# Editing a nanobody against a gluconate 2-dehydrogenase subunit 3 family protein

The target is a bacterial gluconate 2-dehydrogenase subunit 3 family protein.

Target sequence: MLEAQAPADRAELANETTPTVAALFQKSTDRLDPFTRDCFAYLGPFAPKPATFDLEAMKAVWQVEDAKPTVKVLVDRGLLEYVPSMDRYQMHALLVMHANSLLTD

Starting nanobody, numbered sequentially along the chain: QVQLQESGGGLVQAGGSLRLSCAASGSGFVIFNMDWDRQAPGKQRELVATIALNRSTNYADSVKGRFTISRDNAKNTVYLQMNSLKPEDTAVYYCNAKWVTGSGKTGAYWGQGTQVTVSS

Folding the sequences together gives this model.
Amino acid sequence: MLEAQAPADRAELANETTPTVAALFQKSTDRLDPFTRDCFAYLGPFAPKPATFDLEAMKAVWQVEDAKPTVKVLVDRGLLEYVPSMDRYQMHALLVMHANSLLTD
Amino acid sequence: QVQLQESGGGLVQAGGSLRLSCAASGSGFVIFNMDWDRQAPGKQRELVATIALNRSTNYADSVKGRFTISRDNAKNTVYLQMNSLKPEDTAVYYCNAKWVTGSGKTGAYWGQGTQVTVSS
């Protein structure tokens, strides 16, 4: 019969998982040009899925006449999810957390 | 719903300094622009300083070089550092936040104001 592992082992596994996921998000956003990376970060204050937001919200946030080019980059990179049935967009909670982390000076 | 809390006003002698703060709270919206306005007794409200989400700033000519606006996007807080204060700077200072929801609805919310009095 196998013994249960100590709580410290679970804490160590959680630490490894957390840094790995954060590093992957950081690499993905590091590959963006500076304007697009800022645009991603500025979406952090919106609520995560299942909440959604639309093109007009992103136009206002980014203060651009056309949000579609930037939205396409973010969707193609997996940083933003399109919801076809609603013609709206959403972000997974972990990506919202990452976007908010990029709002620092 | 957006709520604004202003602080940092008071009485100061000419040549002195004050730092105003305005913290915005709430969720489900983005504050894309924050302003400081002021209104002296018997005068119209005037823009003092503005700061965009990307930290781009603009100032009224009367305060350039003396006042600095800044923001902490993680805290949804804007600051106004006021140096070399003059009696002409005496006014109620108001924070204004321009916001947008996920549905593209925009609006503006004003704080209640904080009094700044500069004695000669």
């Amino acid at each position: 019969m196998l013994e249960a592992q100590a709580p410290a082992d679970r804490a160590e596994l959680a630490n490894e998982t957390t840094p790995t996921v954060a590093a992957l998000f950081q690499k993905s956003t590091d590959r963006l040009d500076p304007f697009t990376r800022d645009c991603f970060a500025y979406l952090g204050p919106f609520a995560p899925k299942p909440a959604t937001f639309d093109l007009e919200a992103m136009k206002a946030v980014w203060q651009v006449e056309d949000a579609k080019p930037t939205v396409k980059v973010l969707v193609d990179r997996g940083l933003l999810e399109y919801v076809p049935s609603m013609d709206r967009y959403q972000m997974h909670a972990l990506l919202v957390m990452h976007a908010n982390s990029l709002l620092t000076d | 719903q957006v709520q604004l809390q202003e602080s940092g006003g008071g009485l100061v002698q000419a040549g002195g300094s004050l730092r105003l703060s305005c913290a915005a709270s709430g969720s489900g919206f983005v504050i894309f622009n924050m302003d400081w306005d002021r209104q002296a007794p018997g005068k119209q409200r005037e823009l003092v300083a503005t700061i965009a989400l990307n930290r781009s700033t603009n100032y009224a000519d009367s305060v350039k070089g003396r006042f600095t606006i800044s923001r902490d996007n993680a805290k949804n807080t804007v600051y106004l550092q006021m140096n070399s204060l003059k009696p002409e700077d005496t006014a109620v200072y108001y924070c204004n936040a321009k916001w947008v929801t996920g549905s593209g609805k925009t609006g503006a919310y004003w704080g209640q104001g904080t009094q700044v009095t500069v004695s000669s």

Every structure and every effect on binding described here is computed, and none comes from an experiment.

## 1. What does leucine in place of Val100 do?

The binder's Val100, in CDR3, rests against Ala60 and Val61 on a target helix. With leucine, predicted affinity falls sharply, and the starting design remains the parent sequence. The variant has no reliable docked position. Leucine is just as hydrophobic but longer, so the space may be too tight for it.

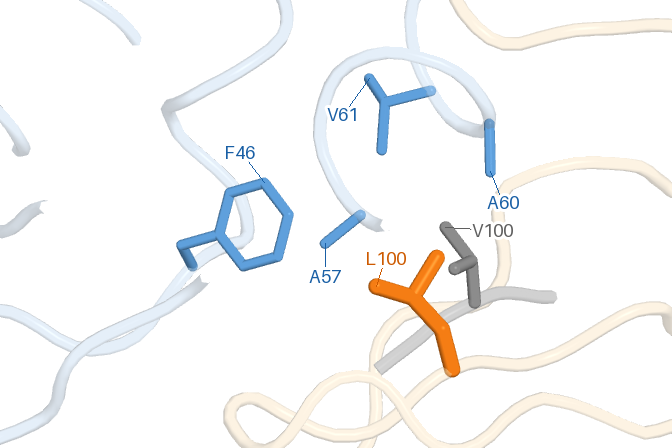
Leucine in place of Val100 near the target's Ala60 and Val61, with the old side chain gray, the new one orange and target residues blue. Here and below, any dashes link polar atoms that lie close in one sampled model; the text counts only contacts that most of the models share.

## 2. How does tryptophan fare in place of Val30?

Val30, in the binder's CDR1, nestles against the target's Pro45, Phe46 and Val61. Tryptophan ranks far worse and is dropped. The complex can no longer be modelled with confidence, plausibly because the double ring overfills this hydrophobic spot.

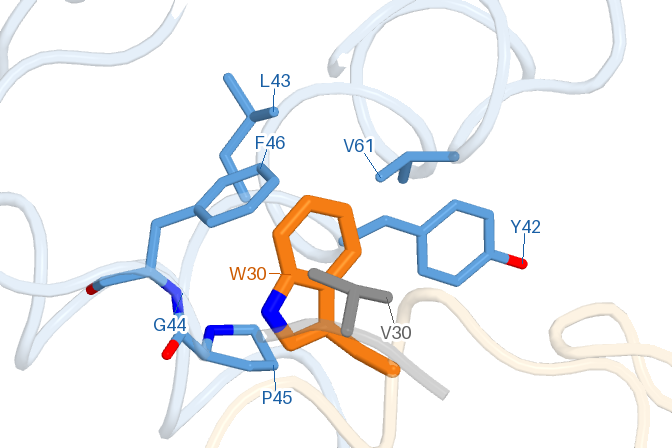
Tryptophan in place of Val30, overlaid on the parent's pose near the target's Pro45, Phe46 and Val61.

## 3. What about glutamate in place of Gly28 and asparagine in place of Leu53?

The binder's Gly28 has no consistent partner, while Leu53, in CDR2, lies against the target's Tyr42. This design is a much poorer predicted binder and is discarded. Its placement is uncertain. Lost hydrophobic contact with the tyrosine could be responsible, as could lost glycine flexibility.

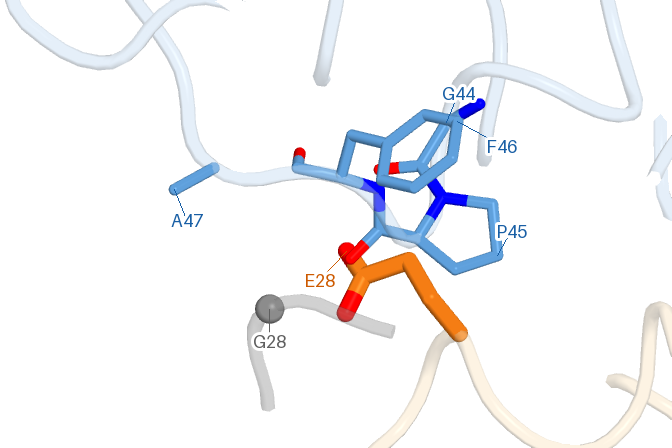
Glutamate in place of Gly28, overlaid on the parent's pose near the target's Pro45 and Phe46.

## 4. What happens with isoleucine in place of Phe32?

The ring of the binder's Phe32 leans on the target's Gln63. Predicted affinity rises, making this the new parent sequence. Isoleucine only grazes the target's Ala60, Val61 and Gln63, so the contacts offer little explanation. Perhaps a smaller side chain lets CDR1 settle more comfortably.

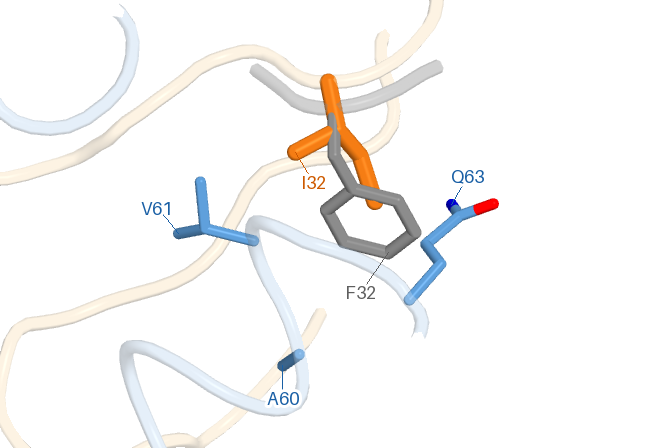
Isoleucine in place of Phe32, beside the target's Ala60, Val61 and Gln63.

## 5. How do threonine in place of Leu53 and aspartate in place of Asn54 fare?

Both binder residues face the target's Tyr42, Leu53 closely and Asn54 only slightly. The pair is expected to hurt and is not kept. Both contacts persist, but a more polar CDR2 may be a poorer match for the aromatic ring.

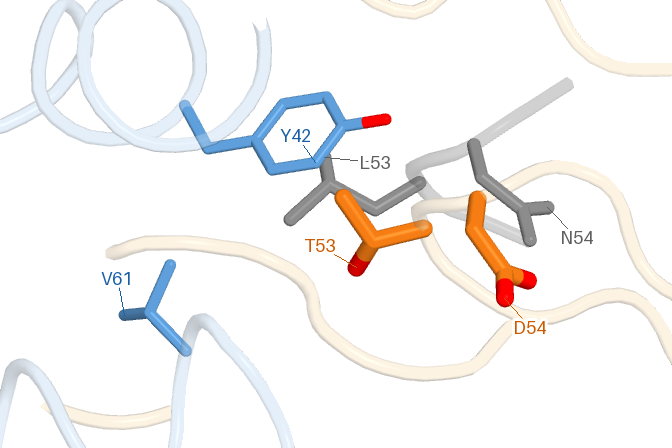
Threonine in place of Leu53 and aspartate in place of Asn54, near the target's Tyr42.

## 6. What about leucine in place of Gly28 and proline in place of Arg55?

In this parent, Gly28 brushes the target's Pro45 and Phe46, and Arg55 hydrogen-bonds to the backbone of the target's Leu103. The design ranks lower, so the parent stays. Leucine reaches the target's Ala51, but proline cannot donate the hydrogen bond and may also constrain CDR2. Those costs could outweigh the added contact.

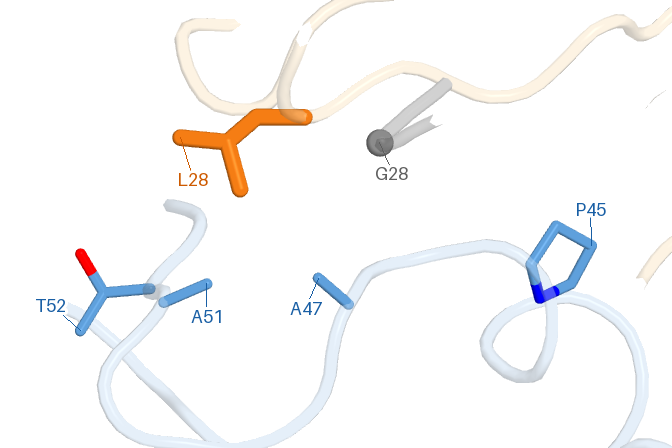
Leucine in place of Gly28, near the target's Pro45, Ala47 and Ala51.

## 7. What do leucine in place of Ile32 and lysine in place of Leu53 do?

The binder's Ile32 skims the target's Ala60, Val61 and Gln63, while Leu53 meets Tyr42. Predicted affinity falls, and both edits are dropped. Lysine still lies along the tyrosine, but Leu32 no longer reaches Gln63, and the binder's Val100 loses its hold on the target's Val61. Either edit might have loosened the fit against the helix.

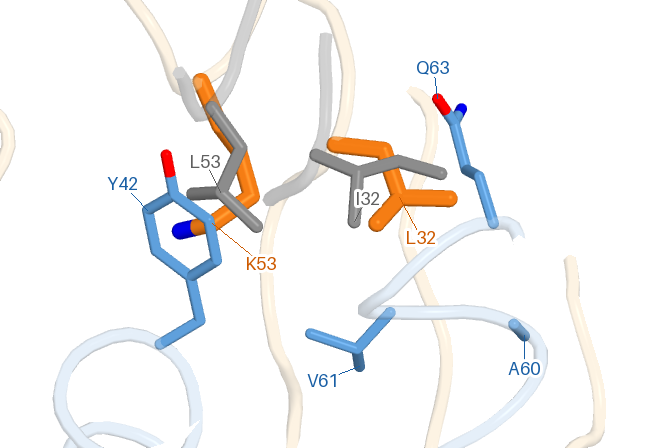
Lysine in place of Leu53 and leucine in place of Ile32, with the target's Tyr42, Ala60, Val61 and Gln63.

## 8. What comes of tyrosine in place of Phe29 and glutamine in place of Ser103?

The binder's Phe29 lightly contacts the target's Pro45 and Phe46, and its Ser103 grazes Asp54, Glu56, Ala57 and Arg88. The design ranks about level, leaving the parent in place. Both new side chains remain peripheral. Elsewhere, the binder's Ile32 closes on the target's Val61 and its Asn33 hydrogen-bonds to Gln63, with no net predicted benefit.

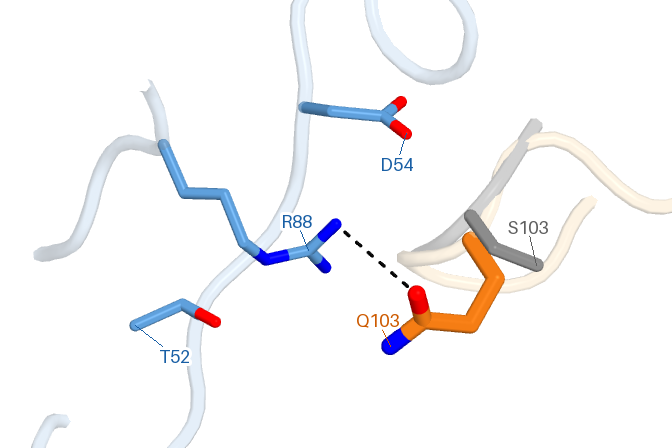
Glutamine in place of Ser103, near the target's Thr52, Asp54 and Arg88.

## 9. How do alanine in place of Gly102 and serine in place of Thr106 fare?

The binder's Gly102 uses its backbone to hydrogen-bond with the target's Asp54 backbone and with Arg88, while Thr106 just reaches Ala60. This design ranks worse and is set aside. Alanine keeps both bonds and adds contact with the target's Phe46 and Phe53, and the binder's Ile32 gains Val61. Serine loses the faint Ala60 contact, which hardly explains the result.

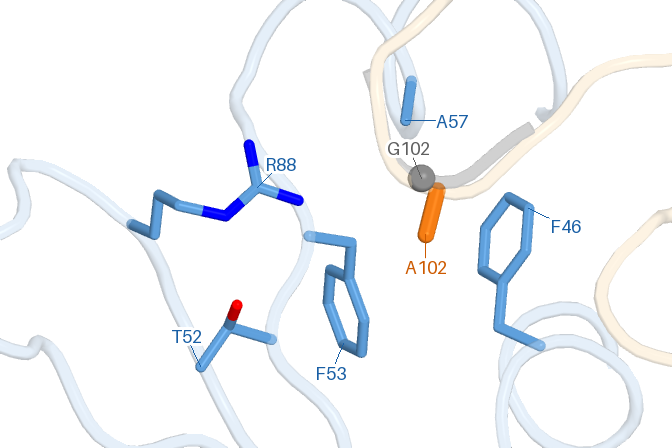
Alanine in place of Gly102, near the target's Phe46, Phe53 and Arg88.

## 10. What about aspartate in place of Thr101 and proline in place of Gly102?

The binder's Thr101 brushes the target's Phe46 and Ala57, and Gly102 bonds to Asp54 and Arg88. The pair is expected to help, and both edits enter the parent sequence.

Proline retains the modelled backbone bonds and fits against the target's Phe46 and Phe53, while the binder's Ile32 meets Val61. Aspartate stays at the margin. Alanine made similar contacts, so loop stiffening by proline may matter, though the aspartate could equally contribute.

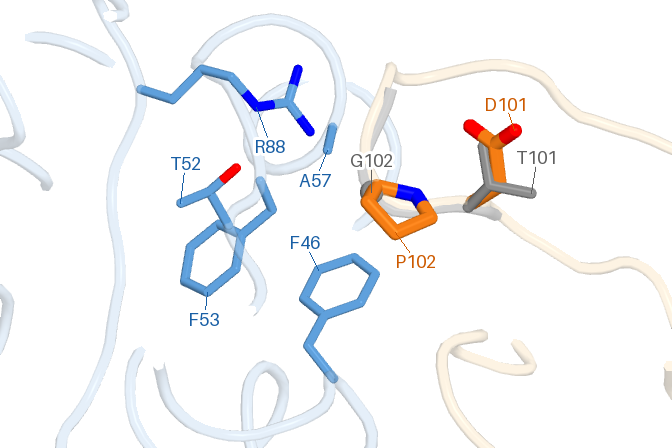
Proline in place of Gly102 and aspartate in place of Thr101, near the target's Phe46, Phe53 and Arg88.

## 11. What do isoleucine in place of Leu53 and aspartate in place of Trp99 do?

The binder's Leu53 sits against the target's Tyr42, while Trp99 makes no lasting contact. The result is a better predicted binder, and both edits carry forward. Isoleucine keeps the tyrosine contact and aspartate finds no partner. A subtler change in packing or CDR3 shape may be at work.

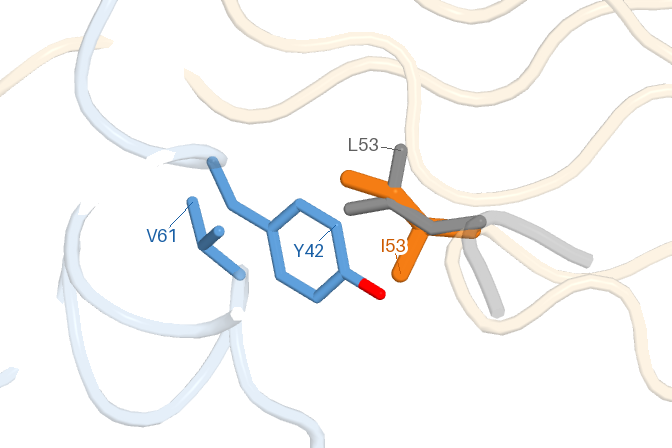
Isoleucine in place of Leu53, with the target's Tyr42 and Val61.

## 12. What happens with glutamate in place of Ser103?

The binder's Ser103 now hydrogen-bonds to the target's Arg88. Predicted affinity holds roughly steady, and serine stays. Glutamate forms a salt bridge with Arg88, but the binder's Pro102 loses its backbone bond to that arginine. One interaction seems to be traded for another.

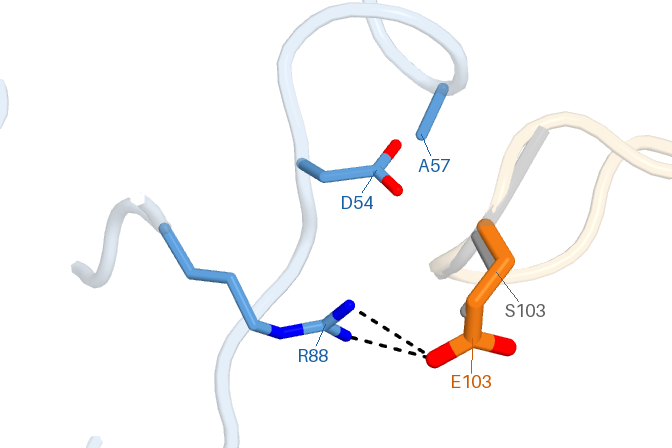
Glutamate in place of Ser103, near the target's Asp54, Ala57 and Arg88.

## 13. How does valine fare in place of Phe29?

The binder's Phe29 only skims the target's Pro45 and Phe46. Valine ranks higher and joins the parent sequence. It makes the same light contacts, and a backbone hydrogen bond between the binder's Gly28 and the target's Pro45 disappears. The contacts do not explain the gain, although less bulk may suit this loop.

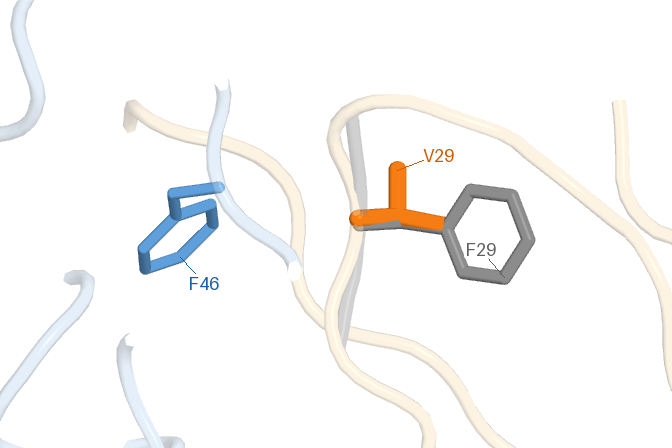
Valine in place of Phe29, beside the target's Phe46.

## 14. What about leucine in place of both Ile32 and Pro102?

The binder's Ile32 rests on the target's Val61, while Pro102 meets Phe46 and Phe53 and bonds to Asp54 and Arg88. Predicted affinity falls steeply, so neither edit is kept. Both leucines preserve these contacts, but the binder's Val100 parts from the target's Ala57. A bulkier, less rigid CDR3 tip might be the cause, though Leu32 also appeared in an earlier design that ranked lower.

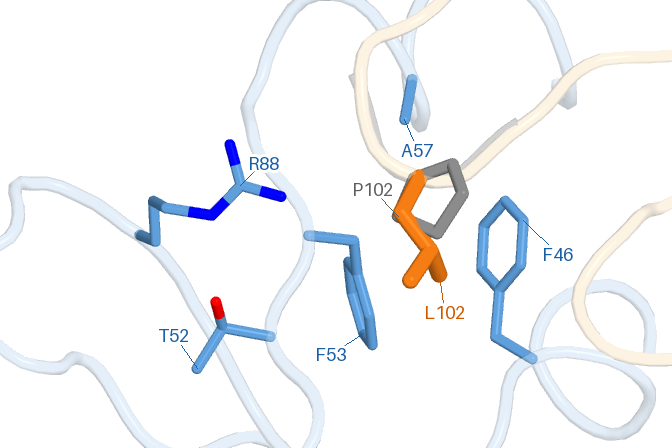
Leucine in place of Pro102, near the target's Phe46, Phe53 and Ala57.

## 15. What do phenylalanine in place of Pro102 and glycine in place of Ser103 do?

The binder's Pro102 lies against the target's two phenylalanines and bonds to Asp54 and Arg88, while Ser103 grazes Asp54, Glu56, Ala57 and Arg88. The design ranks far lower and is discarded. The new ring additionally reaches the target's Ala51, but both positions lose Arg88. Extra bulk and a more flexible loop could each disturb the backbone's fit.

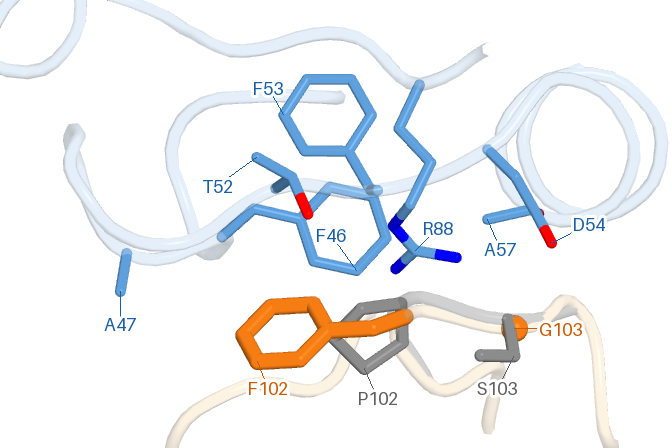
Phenylalanine in place of Pro102 and glycine in place of Ser103, near the target's Phe46, Phe53, Asp54 and Arg88.

## 16. What comes of phenylalanine in place of Asn54?

The binder's Asn54 makes slight contact with the target's Tyr42. The ranking is essentially unchanged, and asparagine stays. Phenylalanine spreads across the target's Phe35, Asp38, Tyr42 and Trp62, and the binder's Ile53 gains a backbone hydrogen bond to Tyr42. Why this brings no predicted gain is unclear.

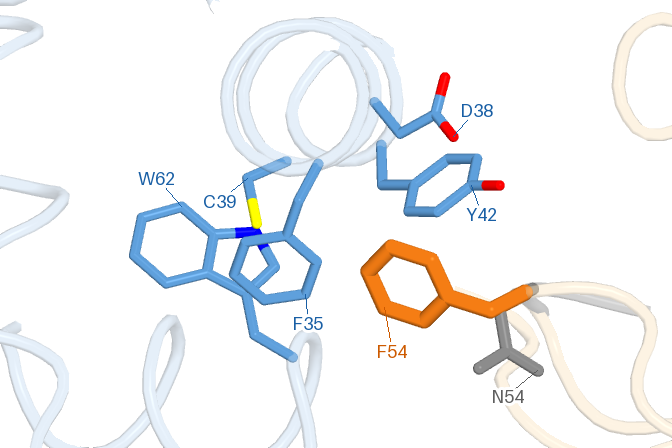
Phenylalanine in place of Asn54, among the target's Phe35, Asp38, Tyr42 and Trp62.

## 17. How do leucine in place of Ile53 and valine in place of Arg55 fare?

The binder's Ile53 meets the target's Tyr42, and Arg55 now just brushes Leu103 and Asp105. This is a poorer predicted binder, so the parent stands. Leucine keeps Tyr42, but valine has no regular partner, and the binder's Ile32 loses the target's Val61. Either edit may shift how the loops sit.

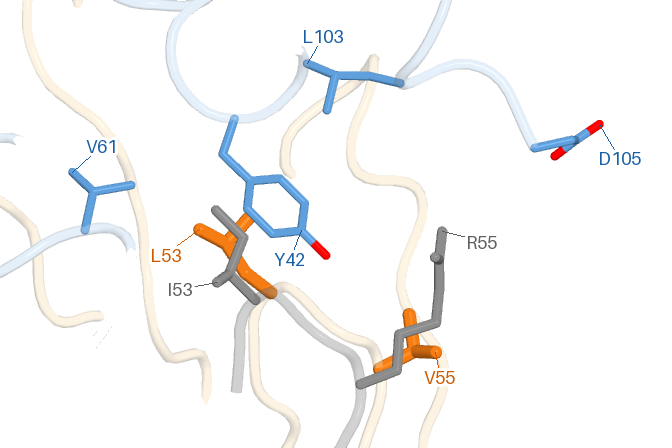
Leucine in place of Ile53 and valine in place of Arg55, with the target's Tyr42, Val61, Leu103 and Asp105.

## What does this target want from a binder?

Design 13 is the overall best, ranking far higher than the start with a confidently modelled interface. It carries the edited residues Val29, Ile32, Ile53, Asp99, Asp101 and Pro102.

Final sequence: QVQLQESGGGLVQAGGSLRLSCAASGSGVVIINMDWDRQAPGKQRELVATIAINRSTNYADSVKGRFTISRDNAKNTVYLQMNSLKPEDTAVYYCNAKDVDPSGKTGAYWGQGTQVTVSS

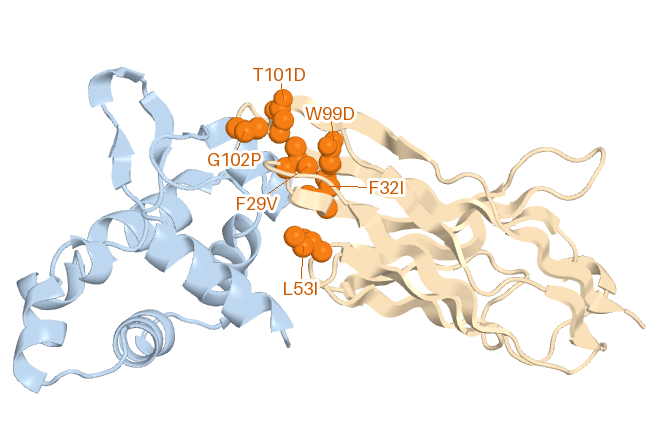
The final complex, with the target pale blue, the binder pale orange and side chains that differ from the start as orange spheres.

The predictions favor compact hydrophobic side chains at the core. The binder's Val30 covers the target's Pro45, Phe46 and Val61, Ile32 meets Val61, Val100 covers Ala57, Ala60 and Val61, and Ile53 meets Tyr42. Pro102 fits against the target's Phe46 and Phe53, with modelled backbone bonds to Asp54 and Arg88. Around this core, the binder's Asn33 hydrogen-bonds to the target's Gln63, while framework residues Asn73 and Ala74 contact the target's Leu103, with Ala74 also reaching Thr104.

The predictions argue against larger side chains at binder positions 30 and 100, and prefer valine to phenylalanine at 29. Designs with leucine at 32, a bulky residue at 102, a polar residue at 53 or no arginine at 55 all rank worse, although those edits always came in pairs. Extra contacts are not enough, since neither a salt bridge from position 103 nor an aromatic ring at 54 raises predicted affinity.